# Fitting a helical minibinder to the loops of a bacterial ferredoxin

How can a helix grip a surface built mostly of loops? This site on a bacterial ferredoxin mixes acidic side chains, small nonpolar groups, a histidine and exposed backbone, so a binder must satisfy polar and nonpolar neighbours at close quarters.

Target sequence: MTYVPHIDELACAAHGDCQDIAPDVFRVDDIAVVIGTGPDDLILKAAQACPSAAITVVDSTSGETIYP

Starting minibinder, 87 residues: PSLREKRRQIEREKRIFREIARFARRKARASKRARVRRLYRRMERISRRIVRRADKLEPSKALQVMATMMMTLMRLYREIEDILEND

Modelled complex:
């Protein structure tokens, strides 16, 4: 696991897709928070599904922004 | 639309979210089911959050986030209706 998600708290609309896709990584109440780790493909999928584009993904080994 | 037009739209949307927050608070207080109360309280928190923070976002982004939050609130309300119909 090398992908690290970051939540933009101002942009998050609490839609909940990230929690549905990666429930070990994200928890959503009035805002999404990172609660743990999970598979890189699920983290990326969650970021891509976020309707307000509130999640960025960084590769921890390279420092590269994977998403957006 | 101009920045002034977008700011006026944001103020209109804030009024709508304030009304939703008040509605959700009343329904949560009246609800005897814990799950329904939690969902209404979640609706209230979401609604009040965007009212407090919309002006911190660039106006086009604020309107996008507000539209998405309205979708979130509609989904929560449908979930409440499903609970009340099936339980």
């Amino acid at each position: 696991m090398t992908y690290v998600p970051h939540i933009d708290e101002l942009a998050c609309a609490a839609h909940g897709d990230c929690q549905d896709i990666a429930p070990d990584v994200f928890r959503v109440d009035d805002i999404a928070v990172v609660i743990g780790t999970g598979p890189d493909d699920l983290i990326l999928k969650a970021a891509q599904a976020c309707p307000s584009a509130a999640i960025t993904v960084v590769d921890s080994t390279s420092g590269e922004t994977i998403y957006p | 639309p101009s920045l002034r037009e977008k700011r006026r739209q944001i103020e209109r949307e804030k009024r709508i979210f304030r009304e939703i927050a008040r509605f959700a608070r009343r329904k949560a207080r009246a609800s005897k089911r814990a799950r329904v109360r939690r969902l209404y309280r979640r609706m209230e928190r979401i609604s009040r959050r965007i009212v407090r923070r919309a002006d911190k976002l660039e106006p086009s982004k604020a309107l996008q986030v507000m539209a998405t939050m309205m979708m979130t609130l509609m989904r929560l309300y449908r979930e409440i209706e499903d609970i009340l119909e099936n339980d």

The binder faced the site with helices 2 and 3. Each variant was compared with its parent, the best design up to that point. All structures, and every gain, loss or lack of change, are computational estimates rather than measurements.

## 1. R75M

With R75M in helix 3, the modelled interface deteriorated. Binder Arg75 had lain against target His15, hydrogen-bonding to its side chain and backbone. Methionine lacks arginine's donors, which may have mattered in this parent, but the variant could not be placed reliably on the target.

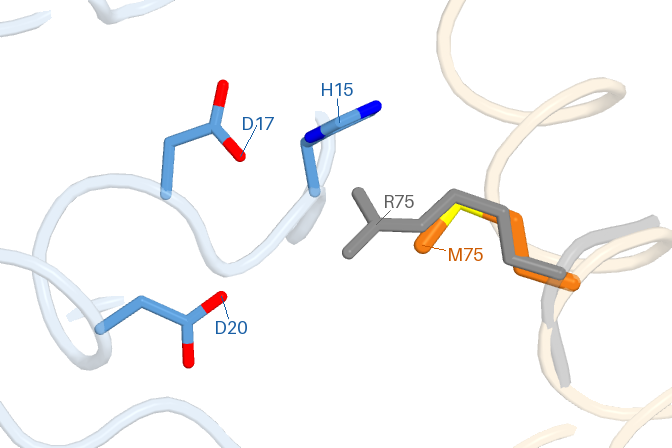
R75M near target His15, Asp17 and Asp20, with the old side chain gray, the new one orange and target residues blue. Only one of the repeated predictions is pictured each time, with dashes for its possible hydrogen bonds; the discussion ignores those that don't recur across predictions.

## 2. P1S/M69H

The modelled interface deteriorated under P1S/M69H. The binder's N-terminal Pro1 had no persistent target contact, whereas Met69 in helix 3 rested on target Ala13. A polar ring may suit that methyl group poorly, though the binding geometry was uncertain and neither substitution was tested alone.

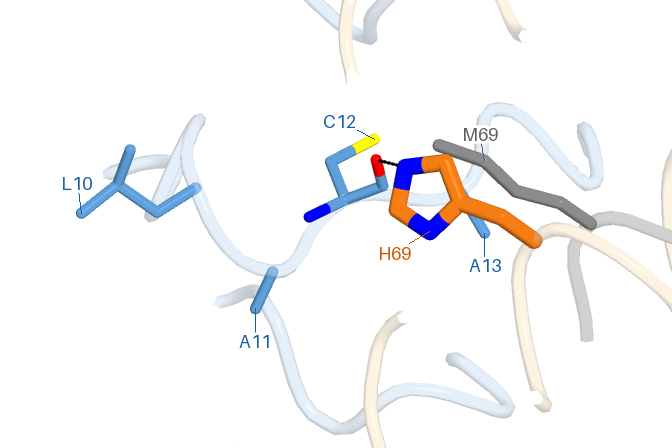
M69H beside target Leu10, Ala11, Cys12 and Ala13.

## 3. M71E

M71E, in helix 3, improved the modelled interface and was carried forward. It exchanged a nonpolar side chain for a carboxylate, yet both only grazed target His15, so the contacts do not explain the gain.

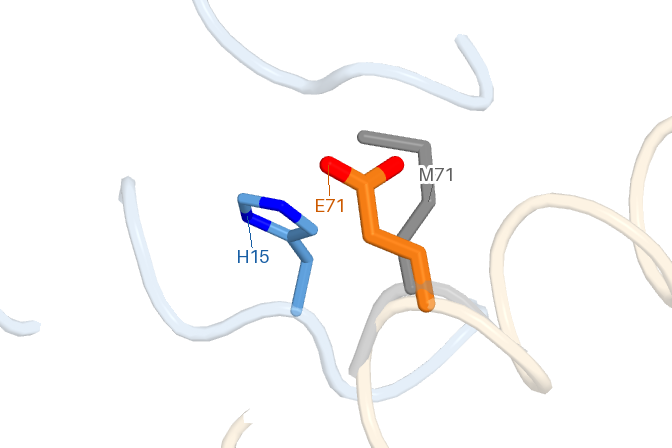
M71E beside target His15.

## 4. R45M/I46K

Combining R45M/I46K in helix 2 made the modelled interface deteriorate sharply. Binder Arg45 had formed a salt bridge with target Asp29, while Ile46 lay against target Ala14 and Asp30. No dependable complex emerged. Losing the charge pair, putting a charge into a packing position, or both could be responsible.

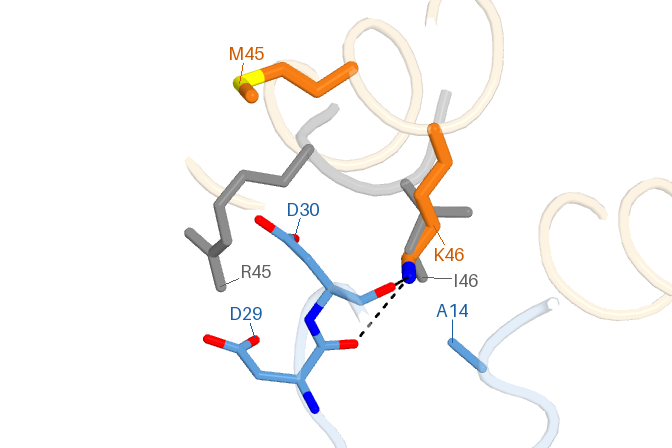
R45M/I46K with target Ala14, Asp29 and Asp30.

## 5. L57W

L57W caused a large deterioration of the modelled interface. Binder Leu57, in the loop between helices 2 and 3, had made a hydrophobic contact with target Leu10. The indole may be too bulky here, although the variant's placement was unresolved.

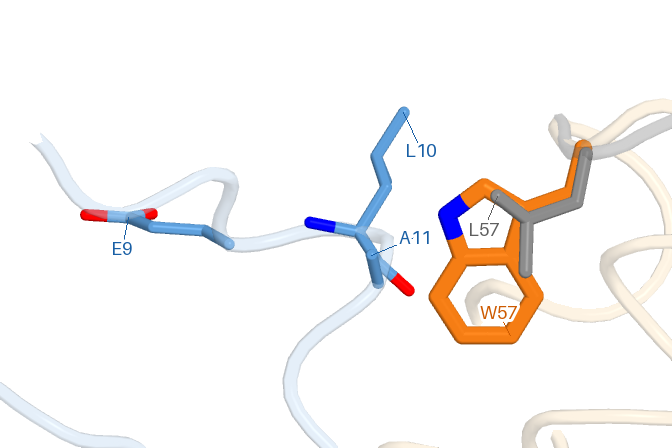
L57W laid onto the parent's pose, near target Glu9, Leu10 and Ala11.

## 6. R75E

After the charge reversal R75E, the modelled interface deteriorated. Binder Glu75 still hydrogen-bonded to the side chain of target His15, but arginine's bond to the backbone was gone. A negative charge here may also be unwelcome so near an acidic surface.

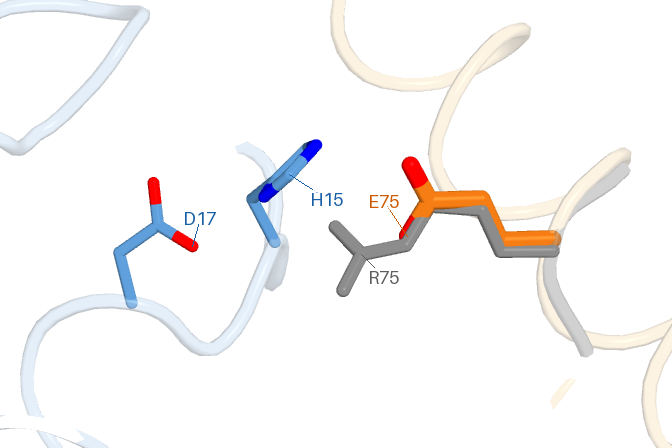
R75E with target His15 and Asp17.

## 7. R49Y

The modelled interface deteriorated greatly with R49Y in helix 2. In the parent, Arg49 paired with target Asp30 and leaned on Ile31. Tyrosine cannot supply that salt bridge, a plausible cause, though there was no trustworthy complex to inspect.

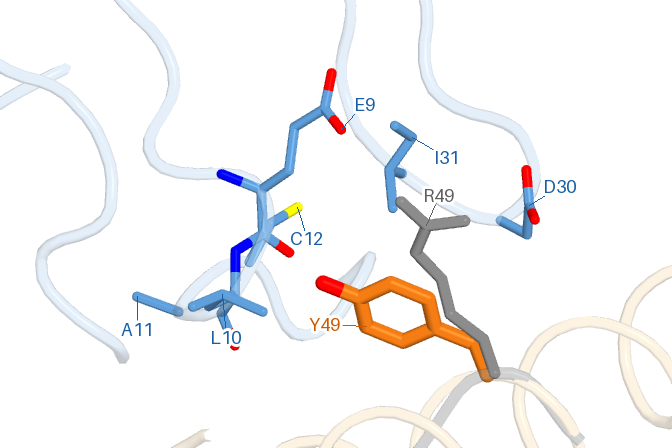
R49Y overlaid on the parent's pose, with target Glu9 to Cys12, Asp30 and Ile31.

## 8. I46L

I46L improved the modelled interface greatly and joined the parent. Leucine touched target Ala14 and Asp30 just as isoleucine had, but contacts shifted elsewhere. Binder Arg45 switched its salt bridge from target Asp29 to Asp30, while binder Lys61 and Gln64 gained hydrogen bonds to the backbone of target Ala53 and Pro51, respectively. Moving the side-chain branch one carbon outward may have let both helices settle more favorably.

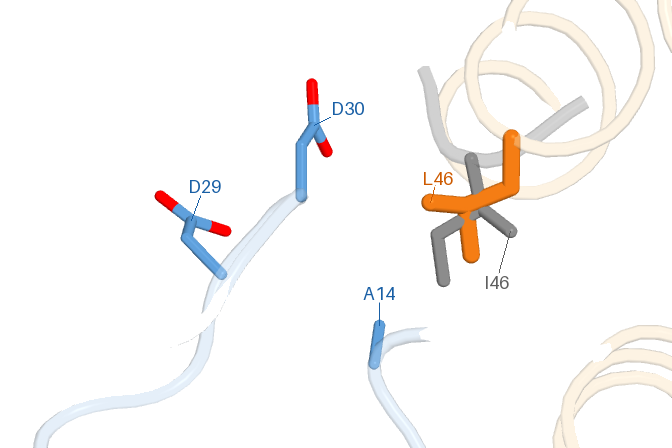
I46L among target Ala14, Asp29 and Asp30.

## 9. T72M

With T72M in helix 3, the modelled interface deteriorated severely. Binder Thr72 had hydrogen-bonded to the backbone of target Ala13 and nestled against Ala14. Methionine is longer and has no hydroxyl, which may explain why no convincing bound arrangement was found.

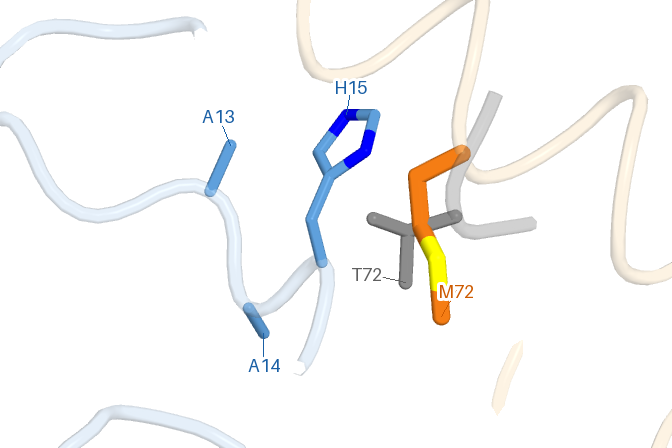
T72M beside target Ala13, Ala14 and His15.

## 10. T68A/R75M

Together, T68A/R75M improved the modelled interface, and both were kept. Binder Thr68 in helix 3 had touched target Ala13, His15, Pro51 and Ser52; alanine retained only Pro51. Binder Met75 lay against target His15 without hydrogen bonds, and binder Val65 gained contact with target Ser52.

Because R75M alone had been unfavorable, a closer fit around the smaller Ala68 is a tempting explanation. That earlier parent lacked M71E and I46L, however, so the credit cannot be assigned.

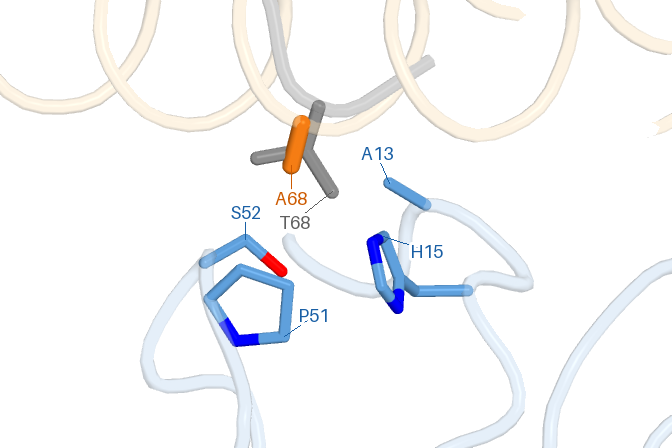
T68A with target Ala13, His15, Pro51 and Ser52.

## 11. K61R/M69H

K61R/M69H, both in helix 3, made the modelled interface deteriorate. Binder Arg61 preserved lysine's hydrogen bonds to the backbone of target Ser52 and Ala53, and His69 added a bond to that of target Cys12. However, binder Leu46 moved from target Ala14 and Asp30 to Ala13, and binder Arg42 lost its bond to target Asp29. The disturbance along helix 2 may have outweighed the new bond.

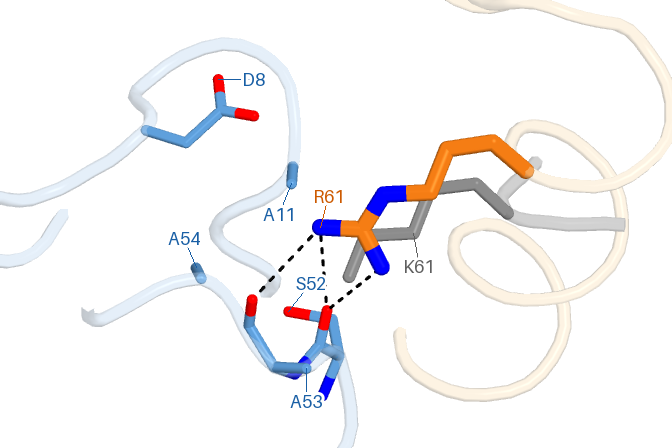
K61R near target Asp8, Ala11, Ser52, Ala53 and Ala54.

## 12. K61I/Q64L

A steep deterioration of the modelled interface followed K61I/Q64L. Binder Ile61 made no lasting target contact, and Leu64, a turn along helix 3, still touched target Ser52 but could not bond to the Pro51 backbone. Removing these donors probably left the target loop's backbone without partners.

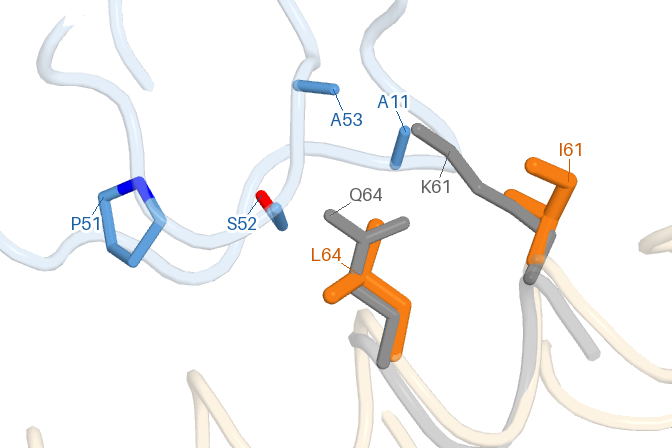
K61I/Q64L with target Ala11, Pro51, Ser52 and Ala53.

## 13. L57Y

The modelled interface deteriorated markedly with L57Y. Tyrosine kept the contact with target Leu10 and added hydrogen bonds to Asp8 and the Ala11 backbone. Meanwhile, binder Glu71 and Thr72 lost their packing against target His15 and Ala14. As with tryptophan, a large ring may fit only at a cost to the rest of the interface.

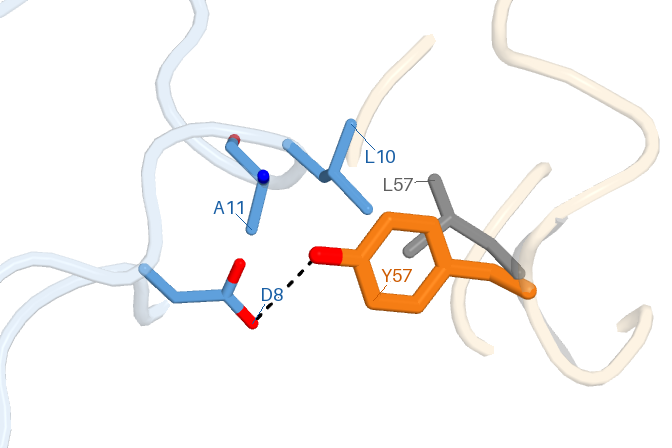
L57Y beside target Asp8, Leu10 and Ala11.

## 14. R53F/M69Y

Under R53F/M69Y, the modelled interface deteriorated heavily. Binder Phe53 in helix 2 touched target Leu10, as arginine had, and Tyr69 reached the backbone of target Cys12 with a hydrogen bond. Although binder Arg42 and Arg49 gained contacts, Leu46, Glu71 and Thr72 each lost packing. This echoes the His69 results, hinting that a ring at 69 unsettles the fit, but none was tested alone.

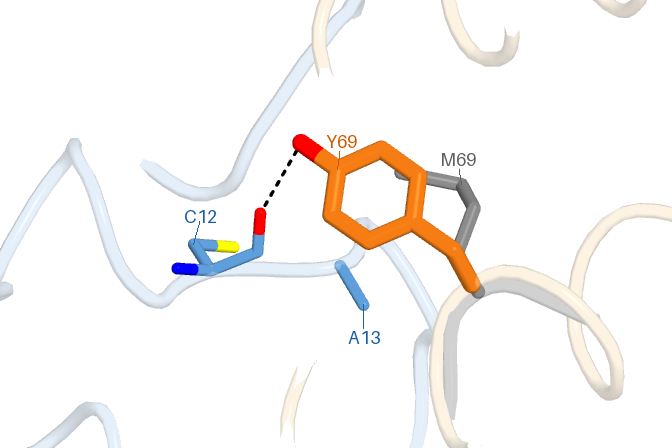
M69Y with target Cys12 and Ala13.

## 15. R42Y

R42Y, in helix 2, led the modelled interface to deteriorate sharply. Binder Arg42 had hydrogen-bonded to the backbone of target Asp29. A flexible cation presumably suits this acidic loop better than a rigid, neutral ring, though how the variant would sit remained unclear.

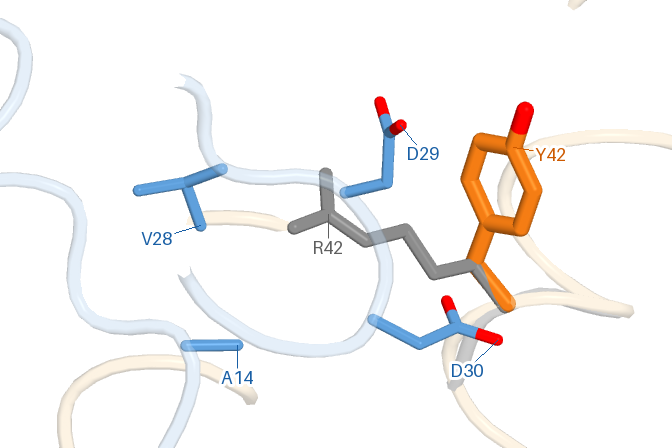
R42Y superimposed on the parent's pose, near target Ala14, Val28, Asp29 and Asp30.

## 16. Q64F

The substitution Q64F brought a deterioration of the modelled interface. Phenylalanine rested on target Pro51 and Ser52 but gave up glutamine's hydrogen bond to the Pro51 backbone, and binder Val65, Glu71 and Thr72 also lost contacts. Nonpolar bulk seems a poor replacement for the amide.

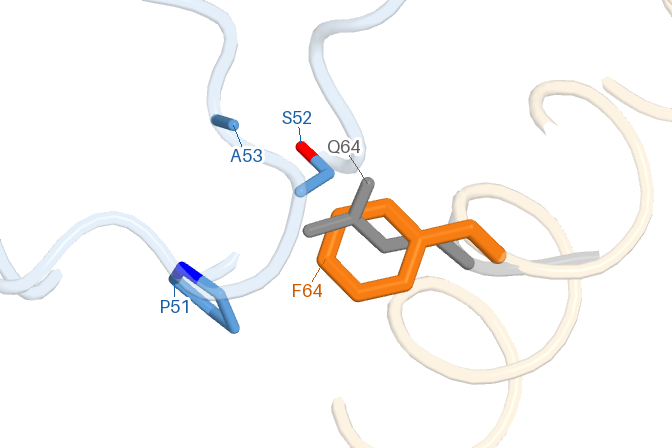
Q64F beside target Pro51, Ser52 and Ala53.

## 17. R53I/M75L

R53I/M75L left the modelled interface essentially unchanged, and the parent was retained. Binder Ile53 maintained contact with target Leu10, suggesting that packing matters more than charge there. Binder Leu75 only brushed target His15, perhaps offset by binder Thr72 now touching that histidine and Arg49 bonding to the backbone of target Cys12.

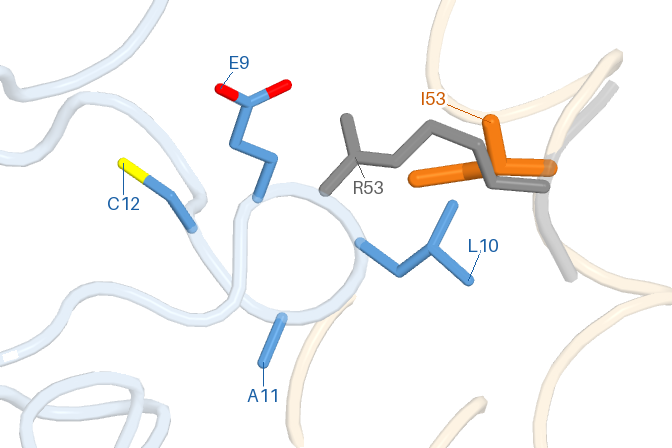
R53I with target Glu9, Leu10, Ala11 and Cys12.

## 18. K61F

With K61F, the modelled interface deteriorated greatly, and no reliable bound geometry was obtained. Phenylalanine cannot donate the hydrogen bonds that binder Lys61 made to the backbone of target Ser52 and Ala53. Their loss is a likely cause, consistent with the Ile61 variant.

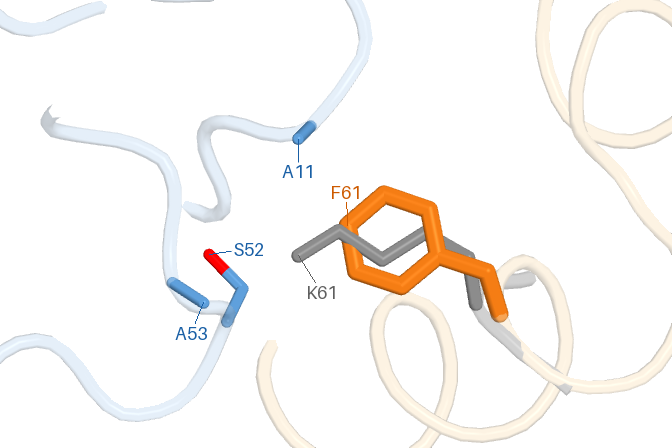
K61F near target Ala11, Ser52 and Ala53.

## What this target wants from a binder

The best design carried I46L/T68A/M71E/R75M. Its interface was confidently predicted and greatly improved over the start.

Final sequence: PSLREKRRQIEREKRIFREIARFARRKARASKRARVRRLYRRMERLSRRIVRRADKLEPSKALQVMAAMMETLMMLYREIEDILEND

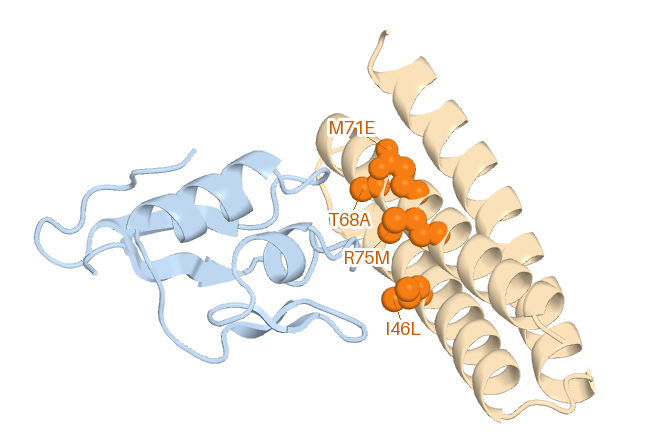
The final complex, with the target pale blue, the binder pale orange and side chains that differ from the start as orange spheres.

Along binder helix 2, the predictions favor arginines at 42, 45 and 49, near the target's acidic Asp29 and Asp30, with leucine at 46 against target Ala14. Target Leu10 is covered by binder residues 53, 56 and 57, with leucine preferred to a large ring at 57.

Along helix 3, they favor hydrogen-bond donors for the target's backbone: Lys61 for Ser52 and Ala53, Gln64 for Pro51, and Thr72 for Ala13. Binder Val65, Ala68 and Met69 supply nonpolar packing between these, while Glu71 and Met75 meet target His15. The support for Ala68 and Met75 applies to them as a pair.

The predictions argue against replacing those donors with hydrophobic residues, against aromatics at binder positions 42, 49 and 57, and against glutamate at 75. Lysine at 46 and rings at 69 are also suspect, though seen only in combinations. Added local hydrogen bonds did not rescue variants that lost packing at the centre of the site.